Researcher: A lone arginine stands out among the mostly uncharged residues of this site on UPF0235 protein DWH78_15465, from Planctomycetota.

The target sequence is: MTLSESWASCVKHLRGSVATLSELSAALLQTPDGVVIRVYVQPKARREQIVGMHGDRLKLAVTEPPDKGKATAAVLRLLAASVNIAPSQTETIRGDISRQKDVLLRGLTVPQVAAAILEVLKIAR

The starting 76-residue minibinder is: QRERELKAFLEKYGPKFDRAIVGGNPEIMDALIELLEQNPRILELMREAARNPRSADERVAGNIYLMYKAEIERQQ

In silico complex, binder last:
Amino acid sequence: MTLSESWASCVKHLRGSVATLSELSAALLQTPDGVVIRVYVQPKARREQIVGMHGDRLKLAVTEPPDKGKATAAVLRLLAASVNIAPSQTETIRGDISRQKDVLLRGLTVPQVAAAILEVLKIAR
Amino acid sequence: QRERELKAFLEKYGPKFDRAIVGGNPEIMDALIELLEQNPRILELMREAARNPRSADERVAGNIYLMYKAEIERQQ
């Protein structure tokens, strides 16, 4: 997957969307290993979903309870599914026991993650 | 100073970047690329921010640089 292809996909994807790339971009950091995404986790939600922005973090809802890492595991699975990577390519790097988490999404670029997340937000509407 | 300069640039032109992306208008996109290329200091600050951002504004600016690079590469 090329950066050029990711940009073009991102532009097409945002047509008609209310979410902005600038808002989501505040939550994303490119690293050599992949993208770190800053999230805010709502456990024990009615359904699993990417909710929108909570400050400079992407708010995620998961149905699992917060205890013993169940909510964290659900967050990693939700993110992996949303950006089409395996759960083994995800890892909490900060905030393991906090609602505010930083998660590494290995092998991706910021344009790829942004396009995927914005598509999920458009559909979840 | 990097954060201050990038913040000022984003405050002035950030909504135009959002409109170009959301609207998918190639003329607006080309104008924003031209704007960035006419501001080589801003582009250099954005490139530096892409490598090591120190704030939310710098993450946004750095990510705009990554999008700009991707678009330039696509056009070639």

Modeller: All structures and binding effects here are computed predictions, and none is a laboratory measurement. Each candidate makes substitutions in the best binder so far, the reference, and is compared with it.

Researcher: Take D to E at position 18, R to M at 59 and V to A at 60. Binder D18 hydrogen-bonds to target S22, R59 forms a salt bridge with target D56 near that arginine, R38, and V60 rests against target S22, S25 and A26. Can I order this without worrying about losing binding?

Modeller: No, predicted binding drops. The candidate has no reliable placement on the target, and no single substitution can be blamed.

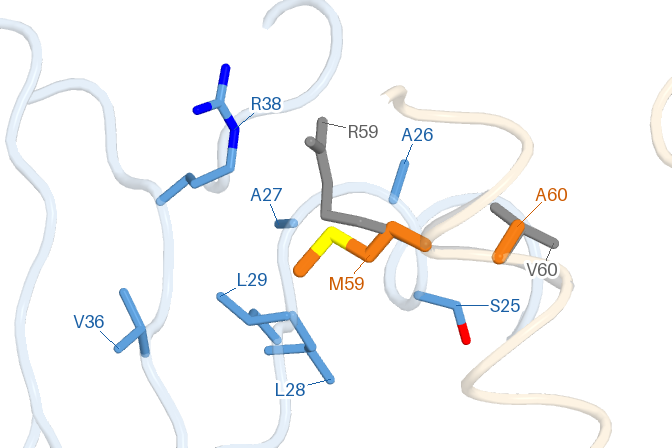
R to M at 59 and V to A at 60 near target S25, A26 and R38, with old side chains gray, new ones orange and target residues blue. Each close-up shows one of several predicted models, with close polar atoms joined by dashes; some don't hold up in repeat predictions, and the text doesn't count them.

Researcher: Are A to S at position 56, V to Q at 60 and A to V at 70 likely to be harmful? A56 grazes target A26 and D56, V60 lies against the target helix bearing S25, and A70's backbone hydrogen-bonds to target S4.

Modeller: Yes, they are predicted to harm binding. No dependable pose emerges. Glutamine may be too long for that spot, though it is not isolated here.

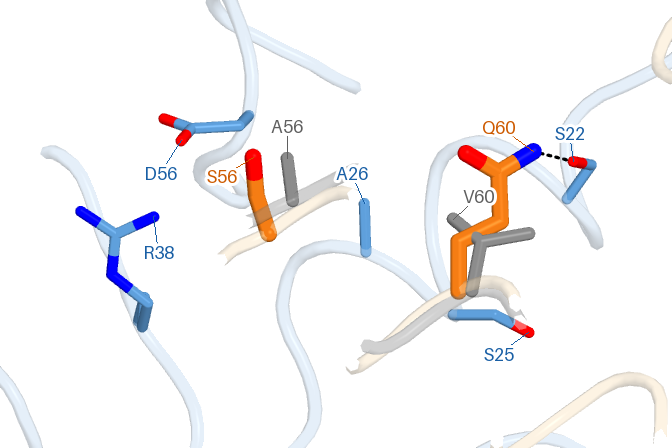
V to Q at 60 and A to S at 56, near target S22, A26 and D56.

Researcher: Does G to A at position 14, where glycine only brushes target S22, reduce the binder's hold?

Modeller: No, the modelled hold becomes firmer, and this becomes the reference. Alanine still only brushes S22, but the binder shifts: L66 and A70 meet target P111, and M67 meets target A114. Alanine may steady the first helix in this sequence; its own contact explains little.

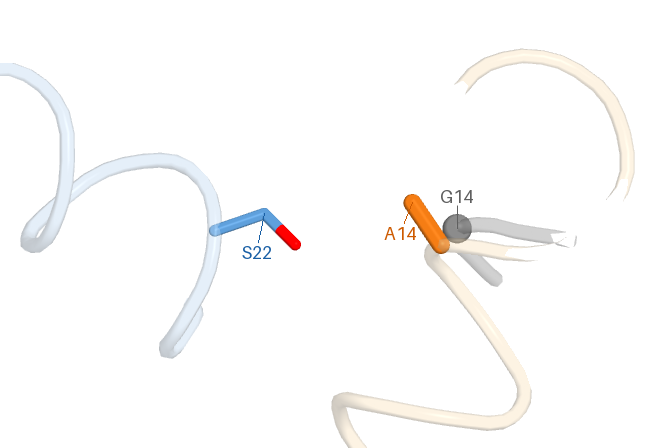
G to A at 14, beside target S22.

Researcher: Judge A to L at position 56, which now has no lasting target contact. Does binding drop?

Modeller: Yes, predicted binding drops sharply, with no convincing pose. There may be too little room for leucine.

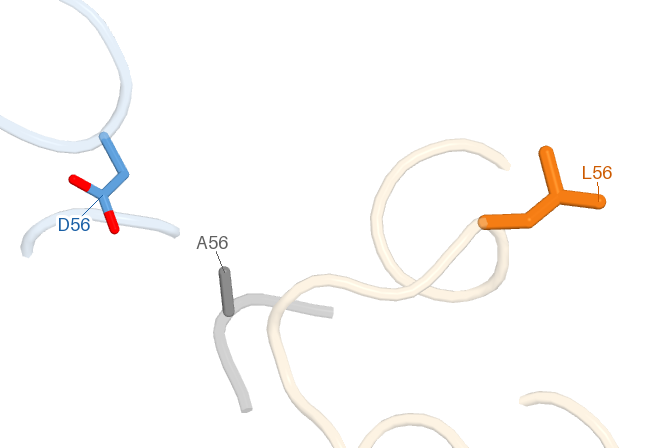
A to L at binder position 56, near target D56.

Researcher: Binder N63 hydrogen-bonds to the backbone of target S25 and L28, and touches target V110. Does N to T at position 63 raise, lower or preserve binding?

Modeller: It greatly lowers computed binding and leaves the placement uncertain. Threonine is shorter and lacks the amide, so it probably cannot bridge both backbone sites.

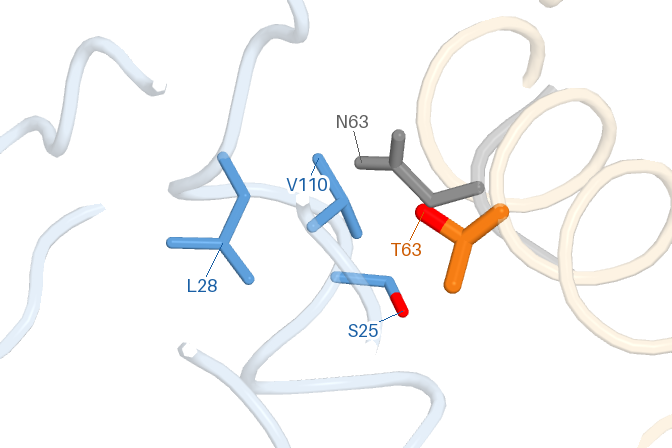
N to T at 63, among target S25, L28 and V110.

Researcher: What is your best estimate for K to E at position 12, N to D at 25 and M to I at 67? Only M67 has steady contacts, with target L21 and A114.

Modeller: Binding strengthens, by this prediction, and all three carry forward. I67 keeps those contacts and adds target V110. As the pose shifts, D18 reaches target T20 and R59 bonds to target L28's backbone, while L66 leaves target V110. Branched isoleucine may suit this hydrophobic patch, but the added negative charges could also matter.

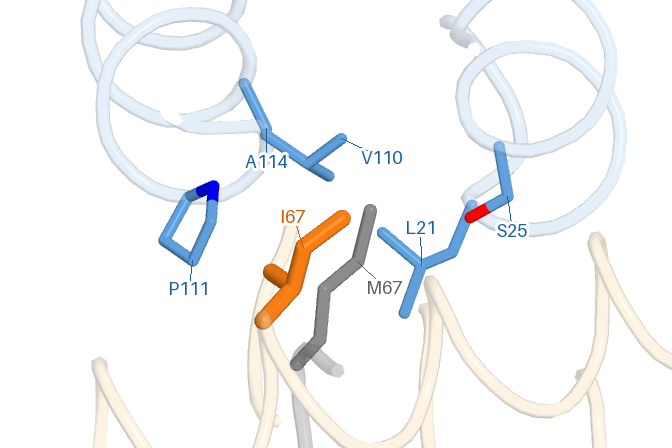
M to I at 67, among target L21, V110 and A114.

Researcher: D18 now touches target T20 and hydrogen-bonds to target L21's backbone. Can I safely order D to E at position 18 alone?

Modeller: No, binding is expected to drop steeply, and no clear pose remains. The charge is unchanged, so the extra methylene probably carries the carboxylate past its backbone partner.

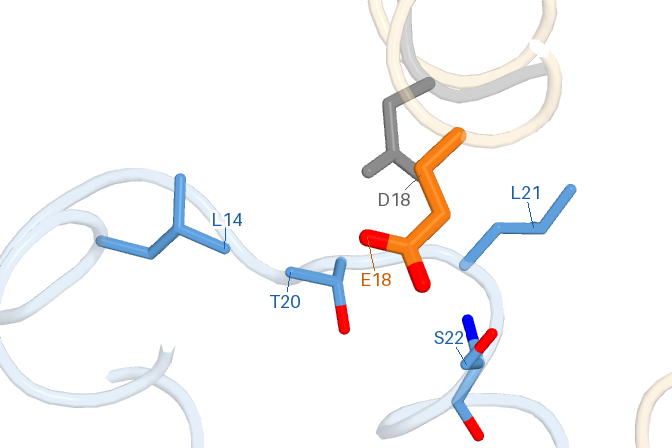
D to E at 18, near target T20, L21 and S22.

Researcher: Consider A to H at position 14, V to Y at 22, I to L at 67 and A to I at 70. A14 skims target S22, V22 meets target L118, I67 covers the hydrophobic patch, and A70 touches target P111. Is this likely to be harmful?

Modeller: Yes, very harmful to predicted binding, with no trustworthy pose. Three side chains grow, so crowding is plausible, but their effects cannot be separated.

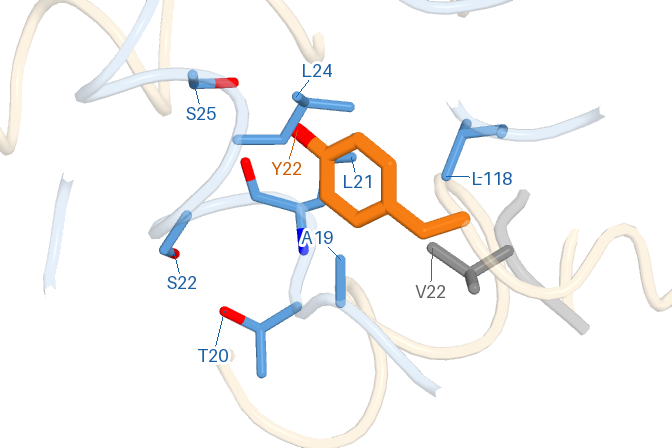
V to Y at 22, near target L21, L24 and L118.

Researcher: Does N to S at position 63, replacing the asparagine bonded to target S25 and L28, reduce the hold?

Modeller: Yes, the modelled hold is much reduced, and the binder finds no definite position. As with threonine, a short hydroxyl side chain seems unable to replace the amide.

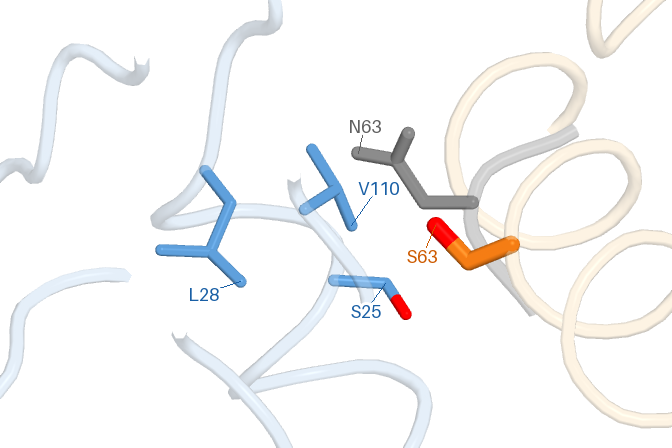
N to S at 63, among target S25, L28 and V110.

Researcher: Judge V to F at position 22, where valine leans on target L118. Does binding drop?

Modeller: Yes, computed binding drops a long way. Phenylalanine touches target L118 and K122, and D18 gains contact with target L21, but R59 loses its bond to target L28's backbone. The ring may disturb the fit elsewhere, despite touching more.

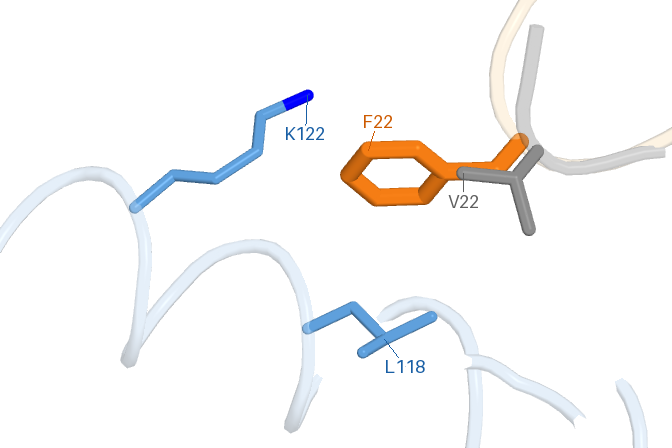
V to F at 22, beside target L118 and K122.

Researcher: E37 makes no steady contact with the target. Does E to R at position 37 raise, lower or preserve binding?

Modeller: It roughly preserves predicted binding, so the reference stays. Arginine makes no steady contact either, which probably explains why reversing the charge matters little.

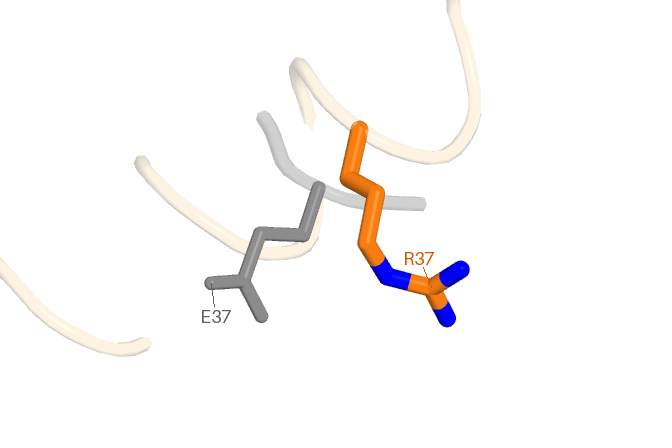
E to R at 37, with no target residue close enough to draw.

Researcher: What is your estimate for E to R at position 3, P to G at 15, I to L at 28 and E to R at 37? None of these consistently touches the target.

Modeller: Predicted binding strengthens, and all four enter the reference. The new residues make no lasting contacts, but the pose moves: D18 settles against target L21, and R59 lies against target L28, losing its hydrogen bond there and its contact with target L29. Removing a proline from a helix might help, but the contacts do not explain the gain.

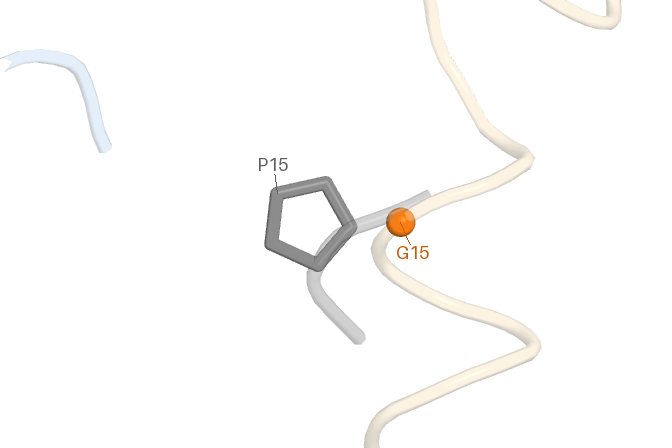
P to G at 15, with no target residue close enough to draw.

Researcher: Can I order A to T at position 14, R to L at 19, I to W at 64 and I to T at 67 without losing binding? A14 grazes target S22, R19 has no steady partner, I64 touches target L21, and I67 meets target L21, V110, P111 and A114.

Modeller: No, predicted binding falls severely, without a reliable pose. Tryptophan may crowd the interface and threonine may be too polar for the patch, though neither is isolated.

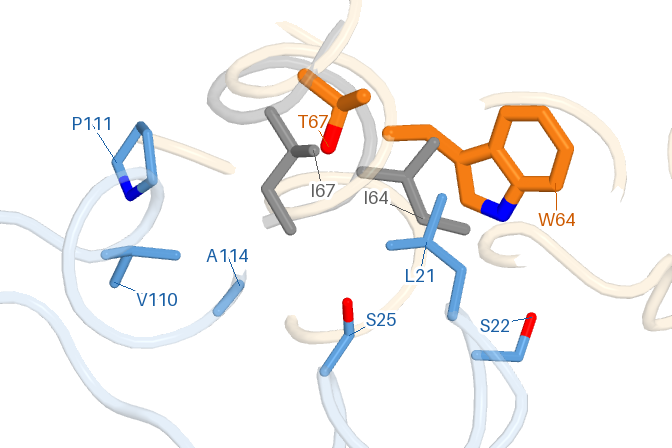
I to T at 67 and I to W at 64, near target L21, V110 and A114.

Researcher: Is V to A at position 60 alone likely to be harmful? Valine still contacts target S22, S25 and A26.

Modeller: No, it is predicted to be beneficial, and it is kept. Alanine retains target S25 and A26, while R59 moves from target L28 onto A26 and R38. A smaller side chain may let the helices fit more comfortably. The same substitution was in the first candidate, so a losing combination can contain a useful change.

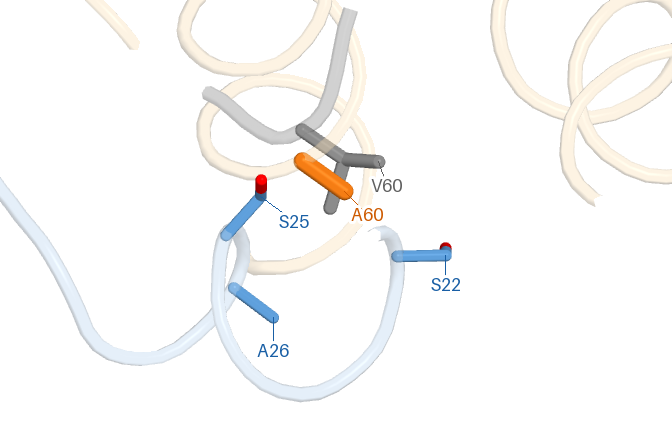
V to A at 60, facing target S22, S25 and A26.

Researcher: Does A to I at position 60, against target S25 and A26, reduce the hold?

Modeller: Yes, the computed hold is reduced. Isoleucine regains target S22, but its bulk probably fits less well than alanine's methyl group.

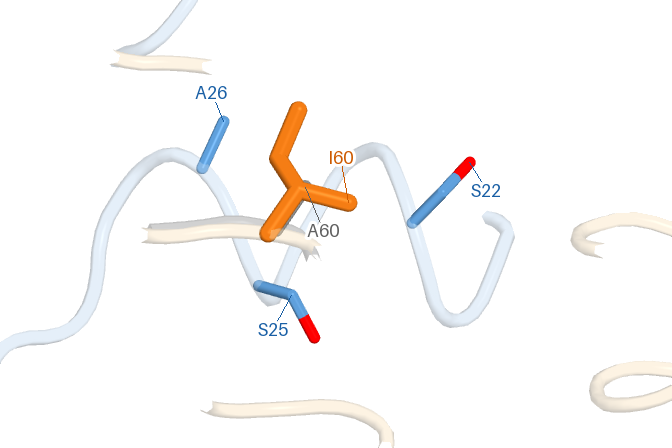
A to I at 60, facing target S22, S25 and A26.

Researcher: Judge A to G at position 14, where alanine just reaches target S22. Does binding drop?

Modeller: No, predicted binding holds about steady, and the reference keeps alanine. Glycine loses that faint contact, while binder A56 meets target D56. Alanine's earlier advantage apparently depends on the surrounding sequence.

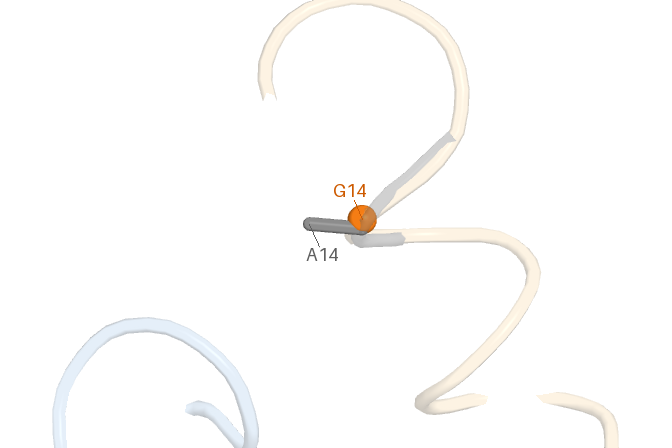
A to G at 14, with no target residue close enough to draw.

Researcher: Take D to L at position 18, P to F at 53, N to I at 63 and A to I at 70. D18 and N63 bond to the target backbone, P53 touches target L29, and A70 meets target P111. Does this raise, lower or preserve binding?

Modeller: It lowers modelled binding drastically, leaving no credible pose. Leucine and isoleucine cannot make side-chain hydrogen bonds, a likely cause, though added bulk at 53 and 70 could contribute.

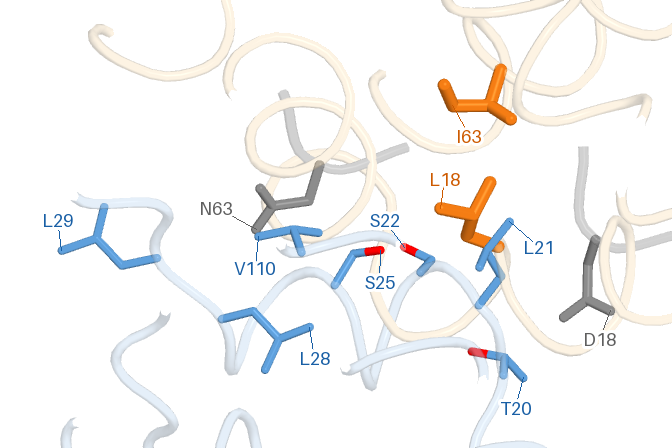
N to I at 63 and D to L at 18, near target L21, S25 and L28.

Researcher: Which design is best overall?

Modeller: The reference that gains alanine at position 60. It also carries R3, E12, A14, G15, D25, L28, R37 and I67, and is predicted to bind far better than the start, with a confidently modelled interface.

Its sequence is: QRRRELKAFLEEYAGKFDRAIVGGDPELMDALIELLRQNPRILELMREAARNPRSADERAAGNIYLIYKAEIERQQ

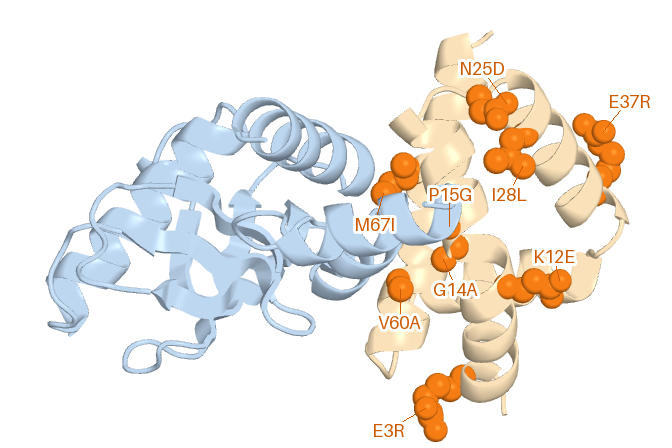
The final complex, with the target pale blue, the binder pale orange and side chains that differ from the start as orange spheres.

Researcher: What does this target want from a binder?

Modeller: The predictions favor precisely sized polar groups against its backbone: aspartate at binder position 18 for target L21, and asparagine at 63 for target S25 and L28. They favor a small residue at 60, facing target S25 and A26. In the preferred design, nonpolar I64, L66, I67 and A70 cover the patch of target L21, V110, P111 and A114, while P53 meets target L29 and R59 pairs with target D56, though these contributions are not isolated. The predictions argue against lengthening D18, shortening N63, or adding bulk at binder positions 22, 56 and 60.